Interviewer: The target is a thioredoxin-like fold domain-containing protein from Ignavibacterium: MDLTLIVKDNCDACLRVEKALIKLADKRKEIILTVVNIKDLPQPKTQICPALFVNQELYSYGDFNEDKLIAYLQKQYDNGACKNAVYKSN

The starting binder is a nanobody, numbered sequentially along its chain: QVQLVESGGGLVQAGDSLRLACAASGITVSSYSIGWFRQAPGKEREYIARILPNFDSTYYADSVKGRYTISRDNAKNTAYLQMNSLKPEDTANYYCAASRIVTMRGPHLPPDYWGQGTQVTVSS

Computed backbone of the complex, before any changes:
């Protein structure tokens, strides 16, 4: 699971979200987390920070709910398997 | 059973070029942040370069900026460090590392995987 957090300087919400995501990724070894400052991106996908992307798709702005994020990540994994089952079972 | 194996080090003259390779097994190099570190004798380990998994974004320490280029070849599952215009102060043991968690200030935690290192010695 690829998580990308886009942050900016002087952003309290960015620091809060970064800290929470680092703790989550440290507990869950299947997570790959990249925190990048928007000023270091040549073509940023958004100007609103903090912005959290999951597998290169925007998930949320601002603070996040950890339990909802975990459920979303599990659903993304299951959808890969579920898509195959739906097309094959009928 | 992840392994990172560096190669390409050696003894060269000032002004020469070298290309270091970091061959990975047990992980996909395109999915991780790949970084290069160096440690000169009697000095602390220095974070010198990295390439991100999801962006055309690289980082270089000021000491090597403009002289070093990091890249990866996903088909060979290998990252590279091209080192040009080498100086005696570039003499060090060079390590590649793979990180699941990376920030703009360098790795926030120790990298998840380290190579064994390859020695580069630059004589005047």
């Amino acid at each position: 699971m690829d998580l990308t957090l886009i942050v900016k300087d002087n952003c309290d919400a960015c620091l809060r979200v970064e800290k929470a995501l680092i703790k989550l990724a440290d507990k869950r070894k299947e997570i790959i987390l990249t925190v990048v400052n928007i000023k270091d991106l040549p073509q940023p996908k958004t100007q609103i920070c903090p912005a959290l992307f999951v597998n290169q798709e925007l998930y949320s702005y601002g603070d996040f709910n950890e339990d909802k994020l975990i459920a979303y990540l599990q659903k993304q994994y299951d959808n890969g398997a579920c898509k195959n089952a739906v097309y094959k079972s009928n | 059973q992840v392994q990172l194996v560096e190669s390409g080090g050696g003894l060269v003259q000032a002004g020469d070029s070298l290309r270091l390779a970091c061959a990975a097994s047990g992980i996909t190099v395109s999915s991780y942040s790949i970084g290069w570190f160096r440690q000169a004798p009697g000095k602390e380990r220095e974070y010198i370069a990295r390439i991100l998994p999801n962006f055309d974004s690289t980082y270089y320490a000021d000491s090597v900026k403009g002289r070093y280029t990091i890249s990866r070849d996903n088909a060979k599952n290998t990252a590279y460090l091209q080192m040009n215009s080498l100086k005696p102060e570039d003499t060090a043991n060079y390590y590649c590392a793979a990180s699941r968690i990376v920030t703009m200030r360098g790795p926030h935690l120790p990298p998840d995987y380290w190579g064994q290192g390859t020695q580069v010695t630059v004589s005047s």

Where does it sit?

Designer: Its CDR3 pairs backbone to backbone with the target strand carrying Leu33 and Val35, and reaches the helix bearing Ile22 and Ala25. CDR2 meets the target's Asp2, Thr4, Thr34 and Leu41. All structures and binding effects here come from prediction, not laboratory measurement.

Interviewer: With that design as the reference, what's the verdict on Asn54Arg + Met104Thr?

Designer: Favorable: much stronger predicted binding, so this becomes the reference. In CDR2, Asn54 hydrogen-bonds to the target's Asp2; the longer, positive arginine forms a salt bridge there, hydrogen-bonds to Thr4 and touches Gln56. In CDR3, threonine keeps methionine's packing against the target's Val36 and Asn37, but loses the Asp40 contact and the backbone bond to Val35. The charge pairing plausibly helps, though this trial can't apportion credit.

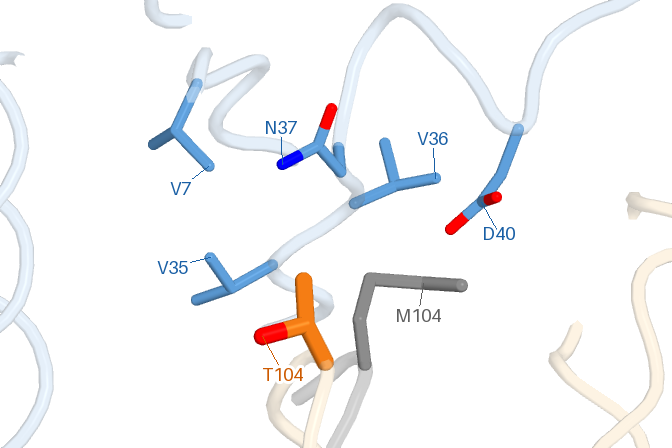
Met104Thr near the target's Val35, Val36, Asn37 and Asp40, with the old side chain gray, the new one orange and target residues blue. Dashes in these pictures mark polar contacts in a single prediction; only those that persist from model to model count as bonds in the text.

Interviewer: Evaluate Gly26Ser: better binder, worse, or equivalent?

Designer: Equivalent, by prediction. Neither residue makes lasting contact with the target from this CDR1 position, so we keep the reference.

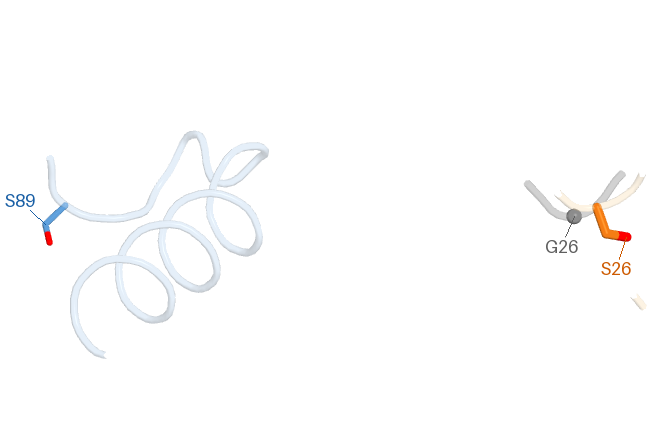
Gly26Ser, shown with the target's Ser89.

Interviewer: Is Pro53Gln + Arg100Tyr an improvement?

Designer: No, it's a large predicted step backward, with no reliable placement on the target. In the reference, CDR2's Pro53 rests on the target's Thr34, while CDR3's Arg100 hydrogen-bonds to the backbone of the target's Ala25 and Ile31. Tyrosine probably can't reproduce those bonds, but losing proline's rigidity could also matter.

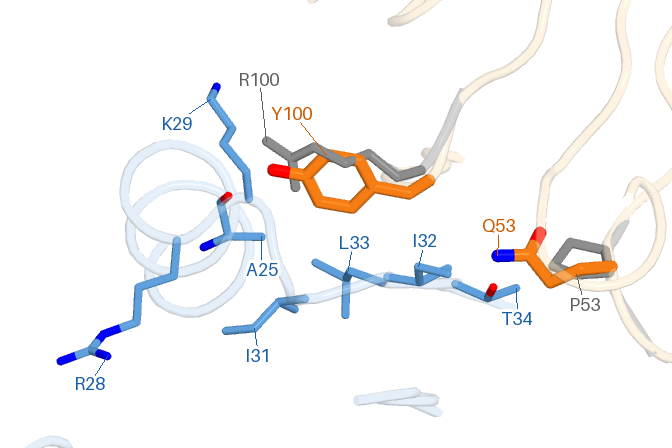
Pro53Gln + Arg100Tyr laid onto the earlier pose, near the target's Ala25, Ile31 and Thr34.

Interviewer: What's the verdict on Ile101Lys + Thr104Arg?

Designer: Unfavorable: far weaker predicted binding, and the pose is uncertain. CDR3's Ile101 normally nestles against the target's Ala25, Asp26 and Leu33, and Thr104 against Val35 through Asn37. Long, charged replacements may fit these largely nonpolar contacts poorly.

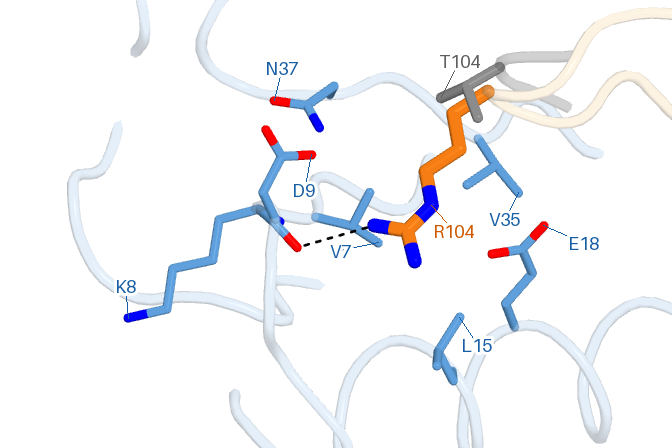
Thr104Arg near the target's Val7, Glu18, Val35 and Asn37.

Interviewer: How does Thr103Val rate?

Designer: It's a better binder in the prediction, and our new reference. Swapping a hydroxyl for a methyl keeps this CDR3 residue against the target's Val35, though contact with Ile22 goes. Nearby, binder Thr104 gains hydrogen bonds to the backbone of Val35 and Asn37, and binder Ser57 to that of Asp40, while a few CDR3 contacts with the target's Asp26 and Ile32 lapse. I infer that a nonpolar side chain seats the loop better beside Val35.

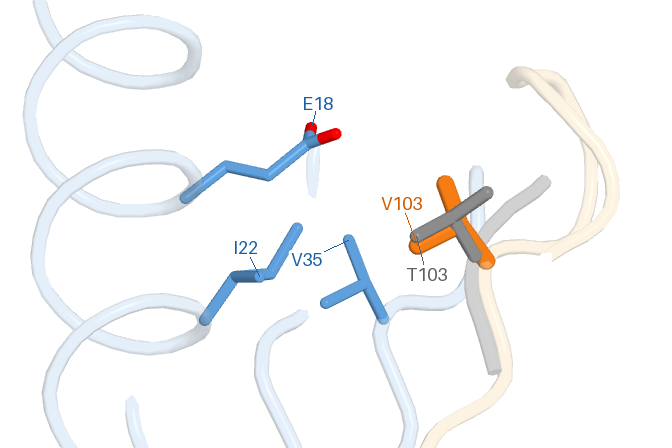
Thr103Val near the target's Glu18, Ile22 and Val35.

Interviewer: Does Val102Leu + Thr104Arg improve on that?

Designer: No, predicted binding falls sharply, and no trustworthy pose emerges. Binder Val102 pairs with the backbone of the target's Leu33 and Val35 and touches Thr34; Thr104 extends that pairing and hydrogen-bonds to Asp40. Leucine favors strands less than valine, and arginine is much bulkier than threonine, so either could be disruptive.

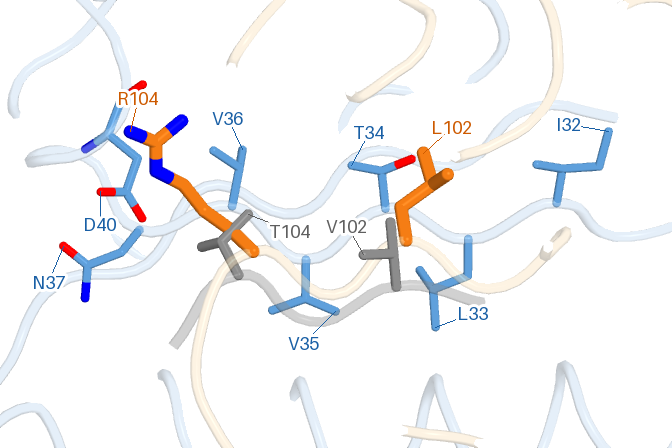
Val102Leu + Thr104Arg laid onto the earlier pose, beside the target's Leu33 through Asn37 and Asp40.

Interviewer: What's the call on Phe55Ile + Val102Pro?

Designer: Much weaker binding is expected, with no dependable pose. Proline lacks the backbone NH that Val102 uses in strand pairing, making it a likely cause. But CDR2 also loses the Phe55 ring that lies against the target's Thr4 and Leu41.

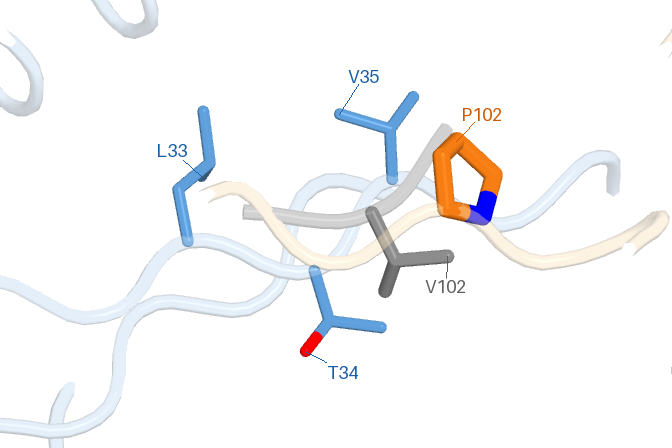
Val102Pro beside the target's Leu33, Thr34 and Val35.

Interviewer: Leu52Asn + Ser57Lys: better, worse, or equivalent?

Designer: A worse binder, as modelled. In CDR2, Leu52 covers the target's Thr34 and Val36, and Ser57 bonds to Asp40's backbone. Neither replacement holds a contact, so lysine finds no salt bridge with Asp40. Binder Thr104 also loses its hold on Val36 and Asp40. Asparagine may be too polar to substitute for leucine.

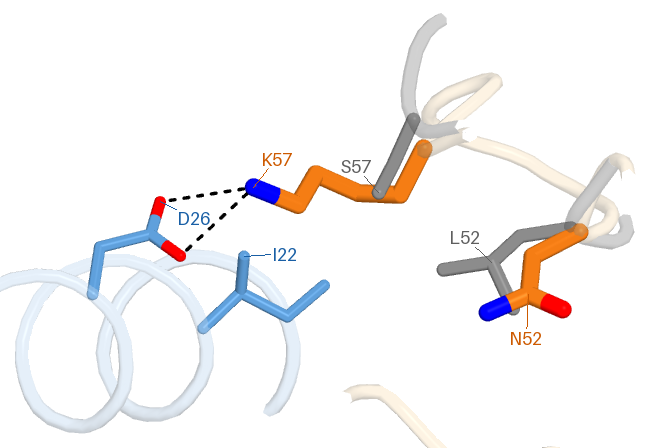
Leu52Asn + Ser57Lys, with the old binder laid onto the new pose and the target's Ile22 and Asp26 drawn.

Interviewer: Is Ile101Leu + Thr104Asp an improvement?

Designer: No, it's a predicted step backward. Leucine still touches the target's Ala25 but loses Leu33. Aspartate keeps threonine's bonds to the target backbone, yet replaces the hydrogen bond to Asp40 with a nearby like charge. Poorer fit and repulsion could both contribute.

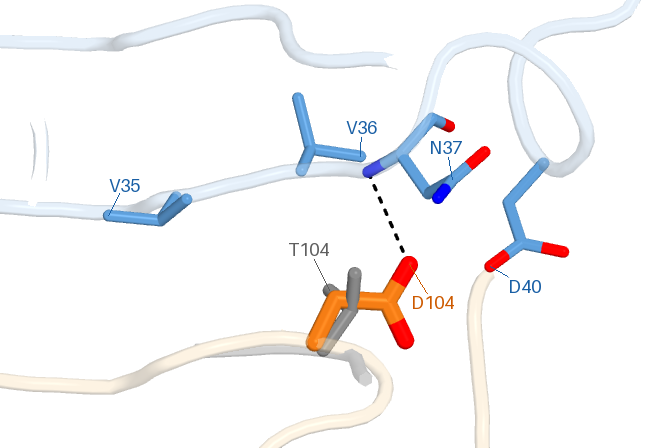
Thr104Asp near the target's Val35, Val36, Asn37 and Asp40.

Interviewer: What's the verdict on Phe55Met + Thr104Tyr?

Designer: Strongly unfavorable for predicted binding. Methionine loses phenylalanine's contacts with the target's Thr4 and Leu41. Tyrosine reaches the target's Val7 and stays paired with Val35, but gives up the hydrogen bonds to Asn37 and Asp40. Binder Arg105 gains a salt bridge with the target's Glu18, apparently too little to compensate.

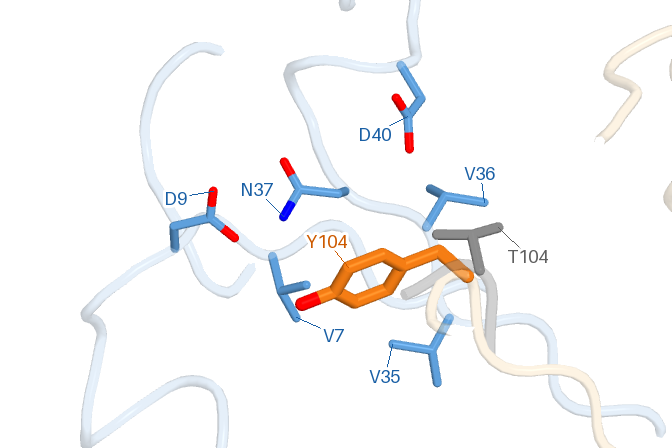
Thr104Tyr near the target's Val7, Val35, Asn37 and Asp40.

Interviewer: How would you rate Ser31Lys + Ser57Tyr?

Designer: Equivalent in the prediction, so the reference stands. In CDR1, Ser31 only grazes the target's Ile32, and lysine merely brushes that residue and Asp2. Tyrosine trades serine's hydrogen bond to the target's Asp40 for packing against it, perhaps an even exchange.

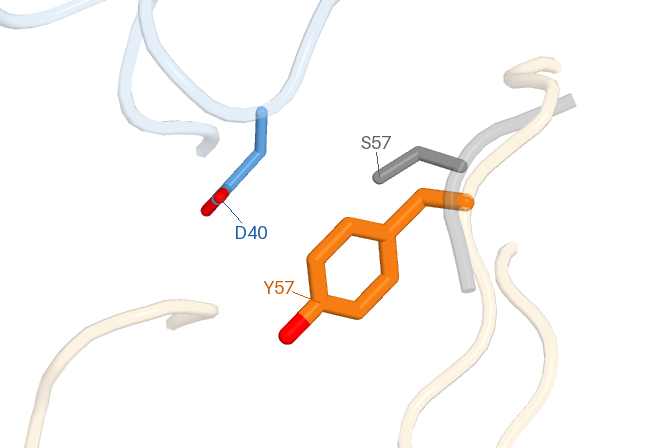
Ser57Tyr beside the target's Asp40.

Interviewer: Does Ser31Leu + Arg100His beat the reference?

Designer: No, it's predicted to bind more weakly, and in a different pose. Leucine makes no stable contact. Histidine ends up against the target's Asp40, without arginine's bonds to Ala25, Ile31 and Leu33. That suggests Arg100 helps position CDR3, although it isn't changed alone.

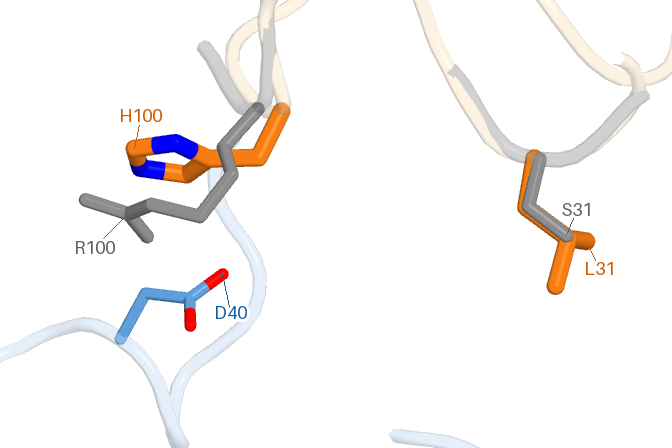
Ser31Leu + Arg100His, with the old binder laid onto the new pose and the target's Asp40 drawn.

Interviewer: And the verdict on Ser31Thr?

Designer: Indifferent: no real change in predicted binding, and we don't adopt it. Threonine only skims the target's Asp2 and Ile32, remaining as peripheral as serine.

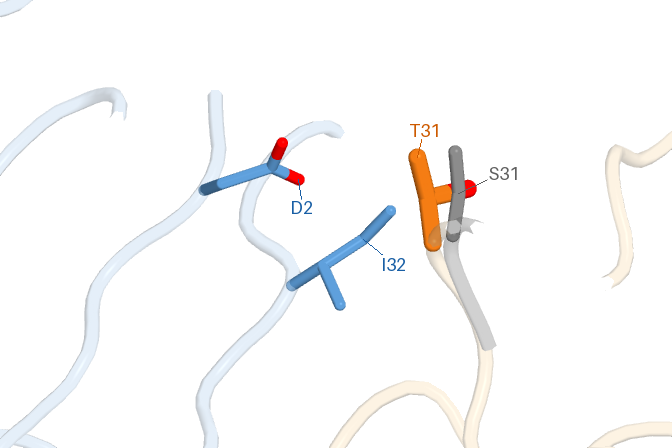
Ser31Thr near the target's Asp2 and Ile32.

Interviewer: Evaluate Ile101Thr.

Designer: A worse binder by prediction, with a changed pose. Isoleucine's packing against the target's Ala25 and Leu33 gives way to glancing contacts with Thr34 through Val36. Threonine is similarly branched but smaller and polar, so this spot seems to need isoleucine's nonpolar bulk. Given the leucine variant, shape may count too.

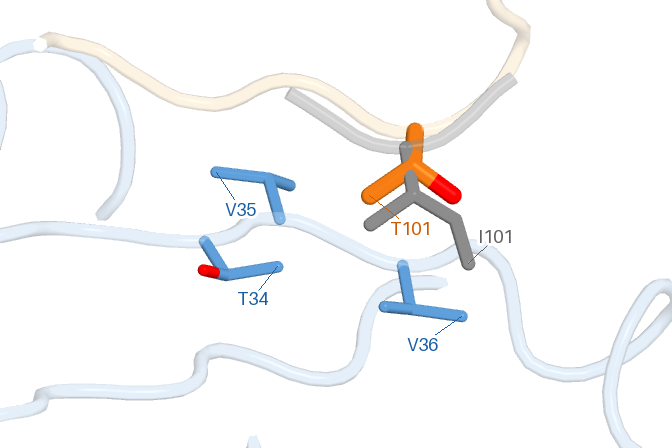
Ile101Thr, with the old binder laid onto the new pose, near the target's Thr34, Val35 and Val36.

Interviewer: Is Ser31Tyr + Arg54Val an improvement?

Designer: No, the prediction puts it behind the reference. Tyrosine, like serine, hardly reaches the target's Ile32. Valine touches the target's Thr4 and Gln56 but can form neither the Asp2 salt bridge nor the Thr4 hydrogen bond. Those losses are the likelier cause, despite binder Phe55 gaining contacts with the target's Ile6 and Lys45.

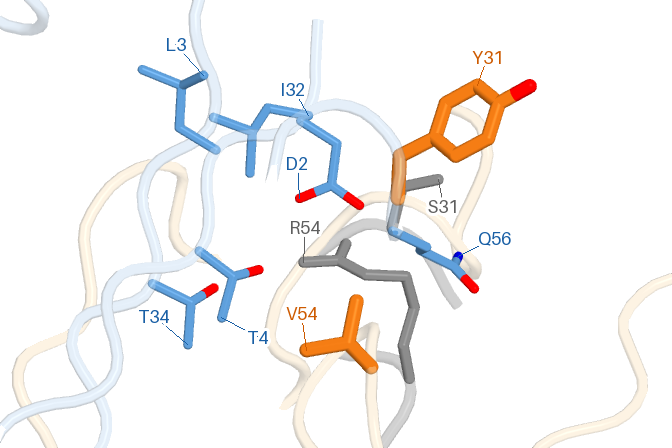
Ser31Tyr + Arg54Val near the target's Asp2, Thr4, Ile32 and Gln56.

Interviewer: What's the verdict on Pro53Leu?

Designer: Unfavorable: weaker predicted binding. Proline touches the target's Thr34 only lightly, and leucine makes no lasting contact, which explains little. However, binder Leu52, Ser57 and Val102 lose contacts while Phe55 gains some, suggesting that proline holds CDR2 in shape.

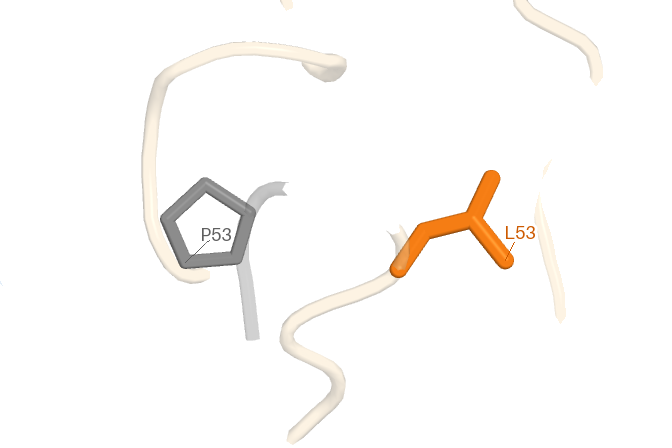
Pro53Leu, with the old binder laid onto the new pose and no target residue close enough to draw.

Interviewer: Phe55Ser + Arg105Tyr: better, worse, or equivalent?

Designer: A far worse binder, as computed, and the pose shifts. Serine leaves phenylalanine's place on the target's Thr4 and Leu41, only brushing Lys19 and Ile22. In CDR3, tyrosine loses arginine's salt bridge with the target's Asp40 and lands against Lys29. Either loss might unseat the binder.

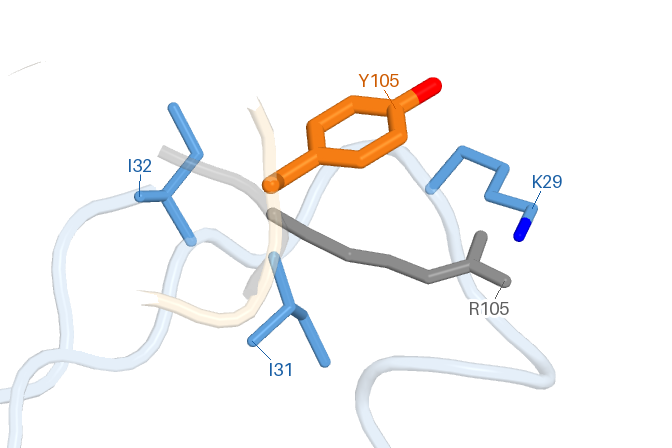
Arg105Tyr, with the old binder laid onto the new pose, near the target's Lys29, Ile31 and Ile32.

Interviewer: Does Ile34Met + Ser57Ile improve on the reference?

Designer: Yes, it's a predicted improvement and becomes the reference. Binder position 34, in CDR1, has no consistent target contact before or after. Ile57 packs against the target's Asp40 instead of hydrogen-bonding to it, and binder Phe55 replaces Leu52 against Val36. The tyrosine variant makes similar exchanges without a gain, so contacts alone don't explain this. Isoleucine may fit better, or methionine may act indirectly.

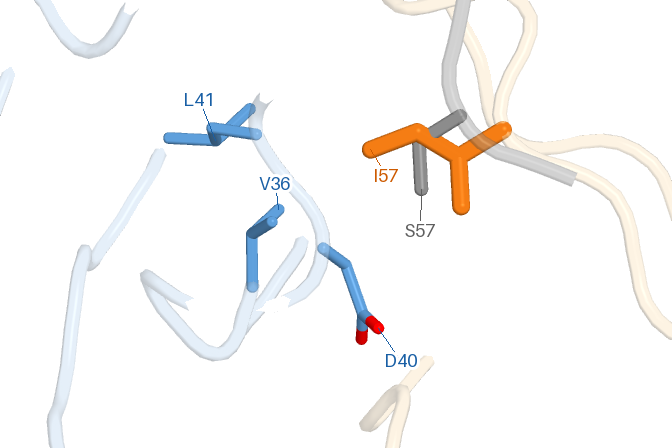
Ser57Ile near the target's Val36, Asp40 and Leu41.

Interviewer: Which design comes out best overall?

Designer: The one carrying Ile34Met + Asn54Arg + Ser57Ile + Thr103Val + Met104Thr, which has a confidently modelled interface and far stronger predicted binding than the start: QVQLVESGGGLVQAGDSLRLACAASGITVSSYSMGWFRQAPGKEREYIARILPRFDITYYADSVKGRYTISRDNAKNTAYLQMNSLKPEDTANYYCAASRIVVTRGPHLPPDYWGQGTQVTVSS

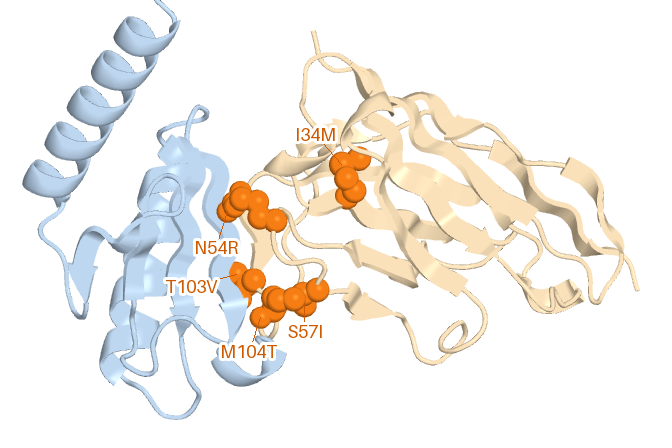
The whole final complex, with the target pale blue, the binder pale orange and side chains that differ from the start as orange spheres.

Interviewer: So what does this target want from a binder?

Designer: The predictions favor a CDR3 that pairs with the target strand from Leu33 to Val35. That means nonpolar, branched Ile101, Val102 and Val103, then a compact Thr104 hydrogen-bonding to the target's Asn37 and Asp40. On either side, Arg100 bonds to the target backbone and Arg105 forms a salt bridge with Asp40.

In CDR2, they favor nonpolar Leu52 on the target's Thr34, rigid Pro53, positive Arg54 at Asp2, aromatic Phe55 over Thr4 and Leu41, and possibly Ile57 against Asp40. Binder positions 26 and 31 appear to offer little.

The evidence is most direct at binder positions 53, 101 and 103, where the favored residues are compared through single mutations; the other preferences rest on paired changes. On that basis, avoid polar residues at 101, proline at 102, bulky or charged residues at 104, and replacing Pro53, Phe55 or the interface arginines.